Biochemist: The target's site has a cysteine set between two glycines in a loop, near a strand rich in valines and acidic residues. It belongs to a DUF1934 domain-containing protein from Oscillospiraceae, and the design is a 90-residue minibinder.

The target sequence is MKTEQENCTVAVRGIQRVEGDEDVVELVTGGRFTVHSGRWLIRYEESDDTGYGGCHTSLRFDPEKGQVILLRTGAVHSQLIVEEGKRHQCTYDTGCGTIILGVNGSRIAADLDEQGGTLEFHYSLDVNTALVSENDVYITVIPR

The starting binder is EETVKESPNTLLRRYSRRNGELVPRKVTPDYIIASPTFPGPEAFIEDNREYIKNMSDEEFEKLVEDLRKKFGDTEFVKRLIEKIRKIREE

The predicted pose of the binder on its target:
């Protein structure tokens, strides 16, 4: 069994907007930050306090595709694909059932090197093309 | 309303805003499912137990209708409605 050591602090700020109202979540936690062949991985462990206890969250950023994959594994499994200018149908495990979401990527921006930095990505969610929310996610990686 | 939770490796802060000002969080179908970062729908419901306990019968029936209209009469919707109903019966 692999043991992965934390090598960074990950700060995540998520803003969810529904009809002008914003729900903001800010998380600071230990994590792991790596790069391989120009593709970035940011991984951290969820807790009961985040609502995803027993899960790991991985963010895989591919700057050539303009794509961020948010993968949640463990107690629940889900994959959201955020890609600039594209809609992906994604299965979302809510913890009390599975739904199909449309994930409409808009902008992805990053300033990352091997010493960390920032990643932001923006998307809207829909159910059968009916808008649910607009979302902004801001990630800061600080090496240890 | 602002929530702050802290553990040895984690600091979590949550709040809702309208026009730049703090407001109570709302319980609507769109908010229930639209947080792939945090929290999941069940945790969202638990965080809003007091709102749900104080919900009128009319508000509850409206929420049920909105959930069914938004997502259909799926197993997800059935489980979510049952969880909300149990909280109201406390």
């Amino acid at each position: 069994m692999k043991t992965e050591q934390e090598n960074c602090t990950v700060a995540v700020r998520g803003i969810q907007r529904v009809e002008g109202d914003e729900d903001v979540v800010e998380l600071v936690t230990g994590g792991r930050f790596t790069v391989h062949s120009g593709r970035w991985l940011i991984r951290y462990e969820e807790s009961d306090d985040t609502g995803y206890g027993g899960c790991h969250t991985s963010l895989r950023f591919d700057p050539e595709k303009g794509q961020v994959i948010l993968l949640r594994t463990g107690a629940v499994h889900s994959q959201l694909i955020v890609e600039e200018g594209k809609r992906h149908q994604c299965t979302y495990d809510t913890g009390c059932g599975t739904i199909i979401l449309g994930v409409n990527g808009s902008r992805i921006a990053a300033d990352l090197d091997e010493q960390g930095g920032t990643l932001e990505f923006h998307y809207s969610l829909d159910v059968n093309t009916a808008l649910v929310s607009e979302n902004d996610v801001y990630i800061t990686v600080i090496p240890r | 309303e602002e929530t702050v939770k802290e553990s040895p490796n984690t600091l979590l802060r949550r709040y809702s805003r309208r026009n730049g000002e703090l407001v109570p969080r709302k319980v609507t179908p769109d908010y229930i499912i639209a947080s792939p970062t945090f929290p999941g729908p069940e945790a969202f419901i638990e965080d809003n137990r007091e709102y749900i306990k104080n919900m009128s019968d009319e508000e509850f029936e409206k929420l049920v209708e909105d959930l069914r209209k938004k997502f259909g009469d799926t197993e997800f919707v059935k489980r979510l409605i049952e969880k909300i109903r149990k909280i109201r019966e406390e």

How do they fit together?

Structural biologist: All the structures and binding changes here come from prediction, not measurement. The binder's second strand pairs with the target's strand from Glu22 to Val28. Its first helix lies across hydrophobic residues of the target's sheet, and later helices meet the loop around target Cys96. Each mutant is compared with the template, meaning the best design so far.

Biochemist: Is Asp30Tyr/Ile33Val worth making in the binder?

Structural biologist: Not for binding; little change is expected. In the first helix, Tyr30 keeps the aspartate's contact with target Val18 but loses Val132. The shorter Val33 trades target Ile99 and Val132 for Leu101. Hydrophobic contacts seem to be rearranged without net benefit.

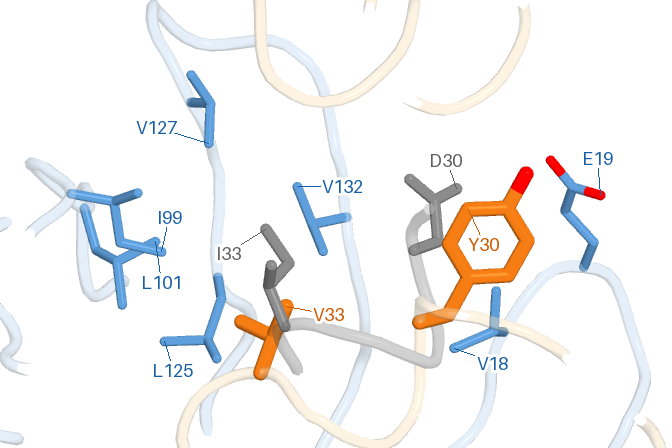
Asp30Tyr/Ile33Val near target Val18, Ile99, Leu101 and Val132, with old side chains gray, new ones orange and target residues blue. The close-ups each come from a single predicted structure, whose polar contacts are dashed; the discussion ignores those that don't recur across predictions.

Biochemist: Does Leu11Lys/Lys26Tyr reduce the binder's affinity?

Structural biologist: No, predicted affinity stays about level. Position 11 pairs with target Val28 through its backbone, which lysine does as well as leucine. Tyr26, in a binder loop, gives up the salt bridge to target Asp21 and finds no lasting partner, so that bridge looks dispensable.

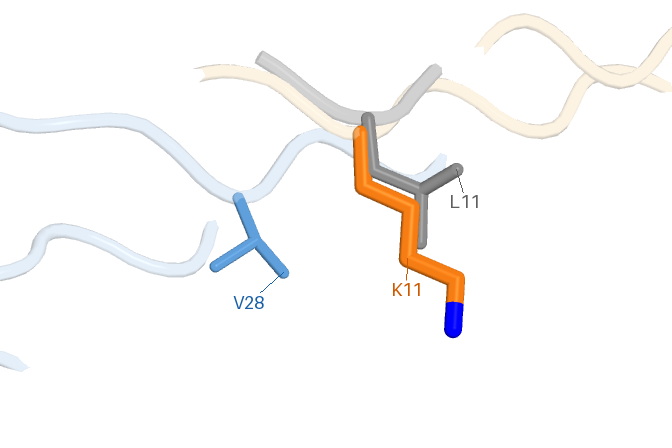
Leu11Lys beside target Val28.

Biochemist: Would you label Glu42Tyr/Arg79His a gain, a loss or neutral?

Structural biologist: Neutral, as modelled. Both positions, in the second and fifth helices, touch target Cys96 before and after. Tyr42 also reaches target Thr94, but binder Pro41 loses that contact, which may offset it. The starting design remains the template.

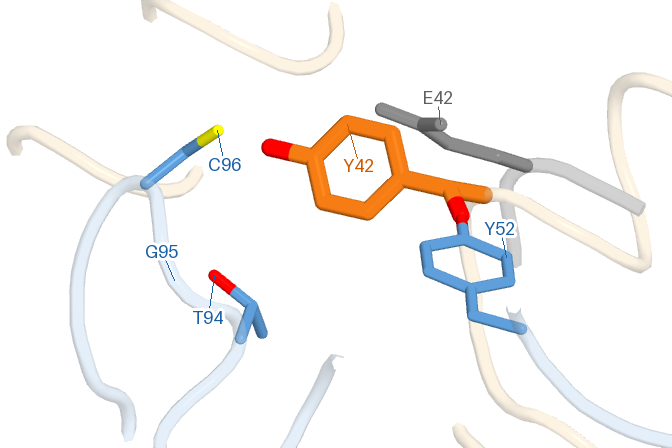
Glu42Tyr near target Thr94 and Cys96.

Biochemist: What about Pro36Ile/Ala43Leu? Worth it?

Structural biologist: Probably, yes. A gain in binding is predicted, and this becomes the template. In the first helix, Pro36 lies against target Leu80, Tyr92, Tyr123 and Leu125, with a backbone hydrogen bond to Arg72. Ile36 sits differently, against Thr94, with its backbone bonded to Tyr52. In the second helix, Ala43 only grazes target Gly51, whereas Leu43 rests on Thr50 and Gly51. Binder Thr37 also picks up target Tyr92. The new seating may suit the surface better, but neither substitution can be credited alone.

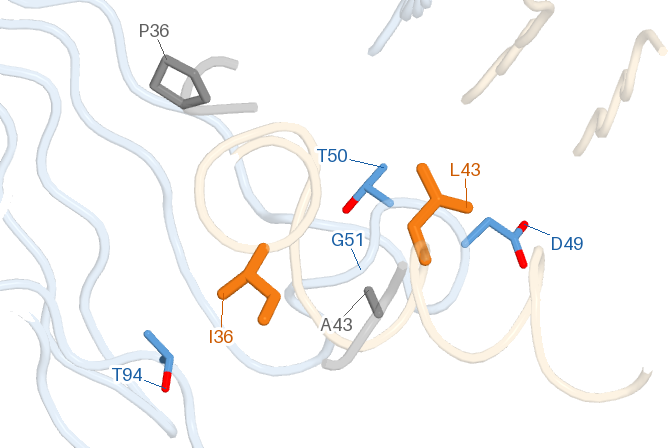
Pro36Ile/Ala43Leu near target Thr50, Gly51 and Thr94, with the old binder laid onto the new pose.

Biochemist: Does Lys26Arg/Pro39Glu weaken binding?

Structural biologist: No, it should leave binding much as it is. Arg26 keeps the salt bridge to target Asp21 and adds Glu19. In the loop after the first helix, Glu39 gives up proline's contact with target Val25 and only skims Thr50 to Tyr52. Better charge pairing and poorer packing may cancel.

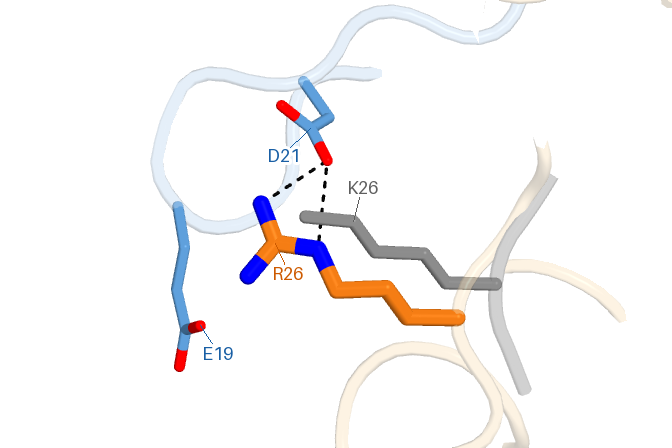
Lys26Arg with target Glu19 and Asp21.

Biochemist: Gain, loss or neutral for Arg14Glu/Lys26Ala?

Structural biologist: Neutral is the prediction. In the pairing strand, Arg14 lies on target Val25. Glu14 instead bonds backbone to backbone with Val24 and sits near the like charge of Glu26. The strands appear to slip in register while staying paired. Ala26 drops the bridge to target Asp21, again with no evident net cost.

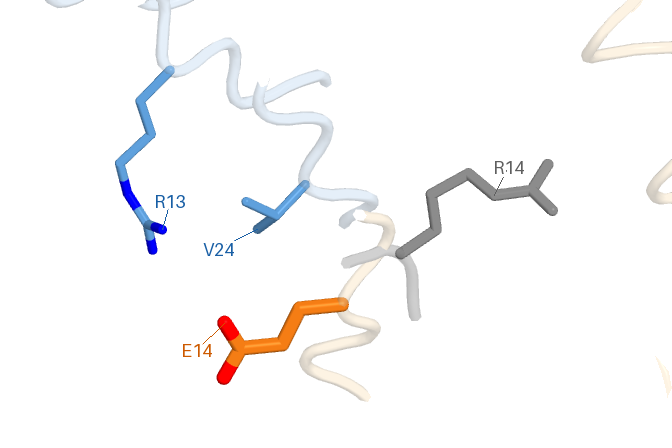
Arg14Glu near target Arg13 and Val24, with the old binder laid onto the new pose.

Biochemist: Is Phe76Asn worth a try?

Structural biologist: Probably not; binding is predicted to fall. From the fifth helix, Phe76 covers target Thr94, Gly97 and Ile99. Asn76 retains only Gly97 and adds a hydrogen bond to the backbone of Thr98. A small polar group is apparently a poor exchange for that broad nonpolar cover.

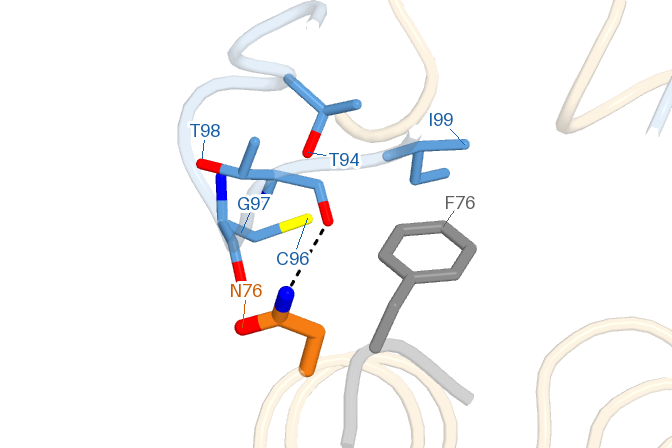
Phe76Asn beside target Thr94, Gly97, Thr98 and Ile99.

Biochemist: Does Phe38Tyr/Lys83Arg lower affinity?

Structural biologist: No, computed affinity hardly moves. At the end of the first helix, Tyr38 keeps phenylalanine's contact with target Val25 and its backbone bond to Gln16, while exchanging Gly14 for Arg72. There seems to be room for the hydroxyl. Position 83 only brushes target Cys96 either way.

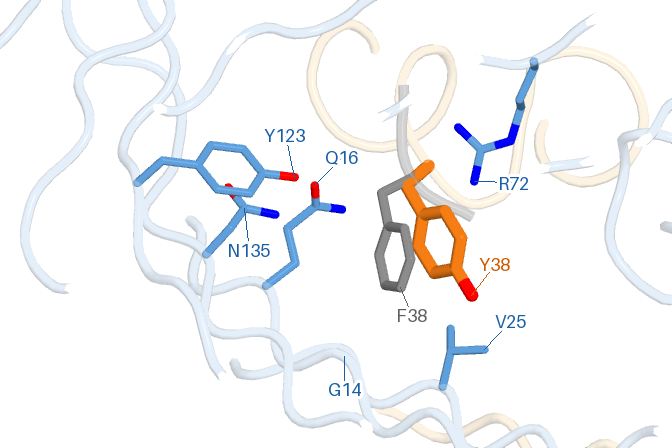
Phe38Tyr among target Gly14, Gln16, Val25 and Arg72.

Biochemist: How would you label Tyr31Pro?

Structural biologist: A predicted loss. Tyr31 rests against target Asp23, but the proline mutant cannot be placed on the target with confidence, so its contacts are unknown. Proline lacks both tyrosine's reach and an amide hydrogen, and it may distort the first helix.

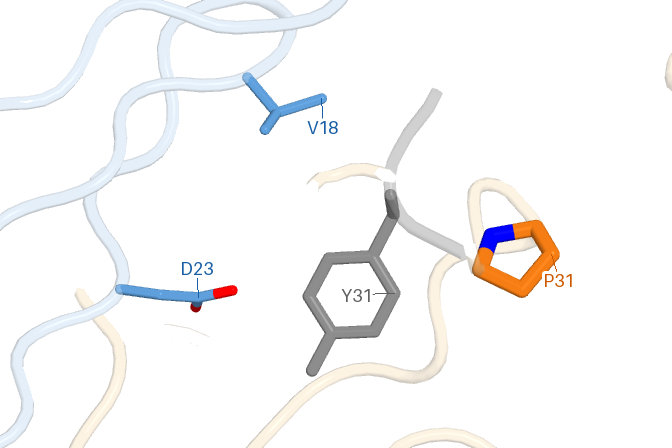
Tyr31Pro near target Val18 and Asp23, with the mutant laid onto the earlier design's pose.

Biochemist: Would Ser16Arg/Gly40Phe pay off?

Structural biologist: Probably not; weaker binding is expected. In the pairing strand, Arg16 replaces serine's hydrogen bond to target Asp23 with a salt bridge. Loop residue Gly40 hardly meets target Gly51 and Tyr52, whereas Phe40 reaches Val25 and Glu46. That sounds attractive, but binder Ile36, Thr37 and Phe38 lose backbone bonds to target Tyr52, Tyr92 and Gln16. The added bulk may unseat the helix, though either substitution could be responsible.

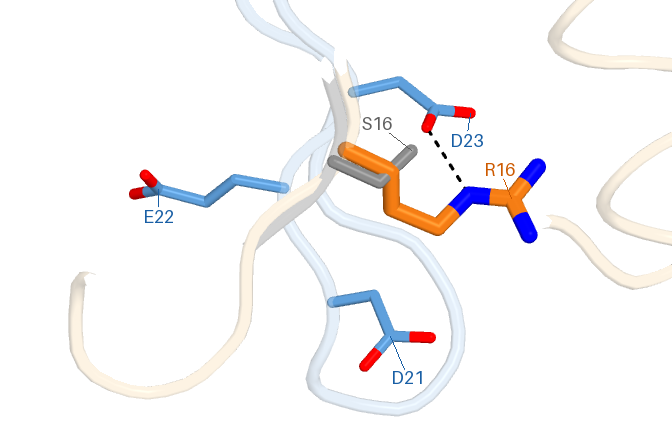
Ser16Arg beside target Asp21, Glu22 and Asp23.

Biochemist: Does Arg14Phe reduce affinity?

Structural biologist: No, it raises predicted affinity by a large margin, and it becomes the template. Phe14 keeps arginine's contact with target Val25 and extends to Asp23. Further along, binder Asn9 gains hydrogen bonds to target Glu6 and the backbone of Gly30. A flat, nonpolar ring plausibly covers the valine better than a flexible charged chain and steadies the strand pairing.

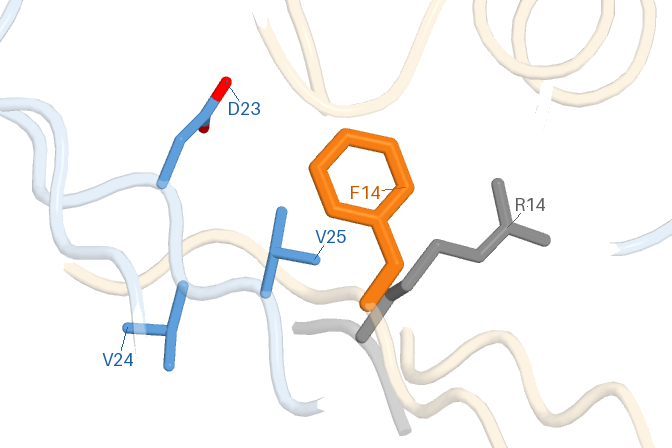
Arg14Phe against target Asp23, Val24 and Val25.

Biochemist: Is Tyr31Arg/Pro39Phe a gain, a loss or neutral?

Structural biologist: A predicted gain, so both substitutions enter the template. Tyr31 now lies among target Val18, Glu19, Asp21 and Asp23, hydrogen bonding to Asp21. Arg31 forms salt bridges with those acidic residues while still touching Val18. Phe39 keeps proline's contact with target Val25, adds Thr50 and bonds to Tyr52 through its backbone. Both fit their surroundings chemically, but their contributions cannot be separated.

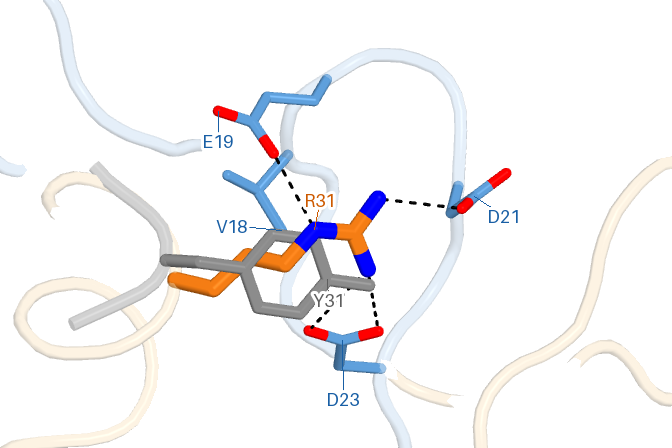
Tyr31Arg among target Val18, Glu19, Asp21 and Asp23.

Biochemist: Is there a case for Ser7Glu/Phe39Trp?

Structural biologist: Probably not; the prediction is a drop in binding. In the first strand, Ser7 scarcely reaches target Asp49, while Glu7 presses a like charge against it. Trp39 loses phenylalanine's packing on target Val25 and Thr50, along with the backbone bond to Tyr52. Repulsion, an oversized ring or both could explain it.

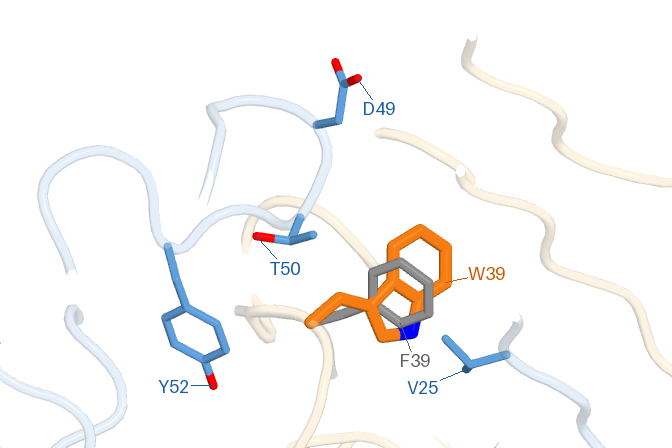
Phe39Trp near target Val25, Asp49, Thr50 and Tyr52.

Biochemist: Does Phe76Met cost any affinity?

Structural biologist: No, modelled affinity is about the same, and the template keeps phenylalanine. Met76 covers the same target residues: Thr94, Cys96, Gly97 and Ile99. Taken with the asparagine mutant, this suggests the position needs nonpolar bulk, which need not be aromatic.

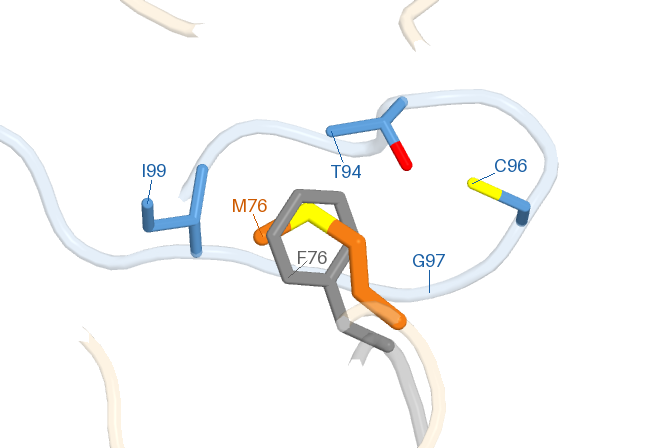
Phe76Met against target Thr94, Cys96, Gly97 and Ile99.

Biochemist: What label does the reversion Phe14Arg get?

Structural biologist: Loss, by prediction. Both side chains touch target Val25, so that contact alone does not explain it. With arginine, binder Lys5 lets go of target Asp49, and binder Asn9 loses its bond to target Glu6. This supports the idea that the ring helps seat the binder's strands.

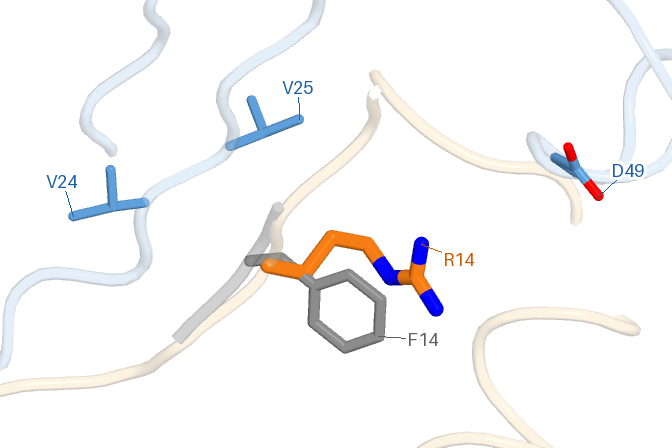
Phe14Arg near target Val24, Val25 and Asp49.

Biochemist: And Leu12Val/Leu43Ala, is that worthwhile?

Structural biologist: Not for binding; no real change is expected. In the pairing strand, Leu12 lies on target Leu27 and Asp49, while Leu43 lies on Asp49, Thr50 and Gly51. The smaller replacements make only glancing contact. Neither leucine looks essential here, which hints that Pro36Ile mattered more in the earlier pair, although the background has since changed. The template keeps both leucines.

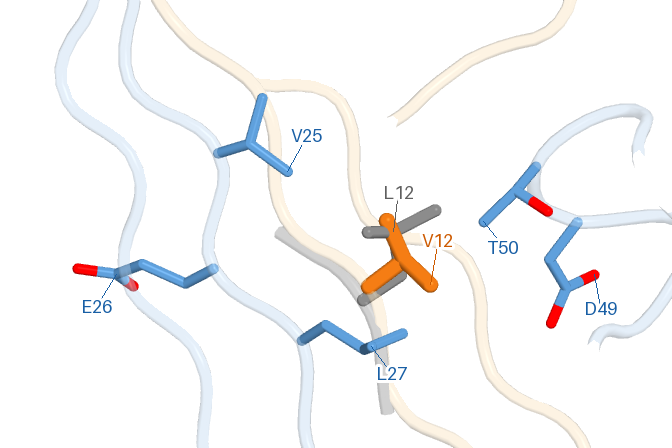
Leu12Val near target Leu27, Asp49 and Thr50.

Biochemist: Which design comes out best overall?

Structural biologist: The one carrying Arg14Phe/Tyr31Arg/Pro36Ile/Pro39Phe/Ala43Leu. It is predicted to bind far better than the starting design, with a confidently modelled interface.

Its sequence is EETVKESPNTLLRFYSRRNGELVPRKVTPDRIIASITFFGPELFIEDNREYIKNMSDEEFEKLVEDLRKKFGDTEFVKRLIEKIRKIREE

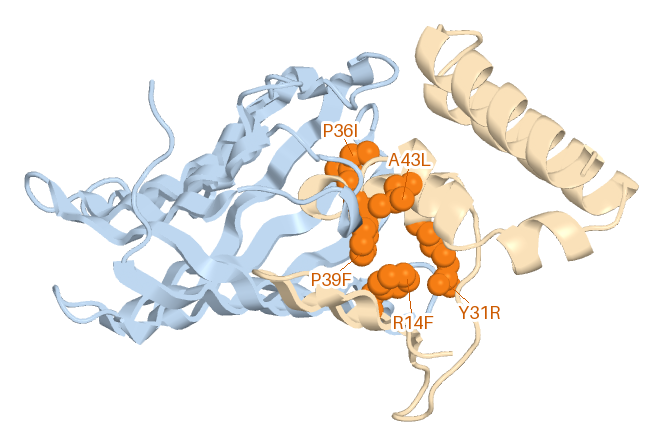
The whole final complex, with the target pale blue, the binder pale orange and side chains that differ from the start as orange spheres.

Biochemist: So what does this target want from a binder?

Structural biologist: The predictions favor a strand paired with target Glu22 to Val28 through binder positions 11, 13, 15 and 17, with phenylalanine at 14 over target Val25. That ring has the clearest individual support. Binder Phe38 and Phe39 also gather around Val25, and tyrosine is tolerated at 38.

They favor arginine at binder position 31, facing target Glu19, Asp21 and Asp23, and isoleucine at 36, beside target Tyr92. Like Phe39, each is supported only as part of a pair. Position 76 calls for a large nonpolar side chain, phenylalanine or methionine, over the target's Cys96 loop and Ile99. Binder positions 12, 26 and 43 appear more forgiving.

The predictions argue against proline at 31, a small polar residue at 76 and a return to arginine at 14. They also disfavor Ser16Arg/Gly40Phe, whose new contacts come with lost backbone bonds, and Ser7Glu/Phe39Trp, which puts an acid beside target Asp49 and gives up packing on target Val25.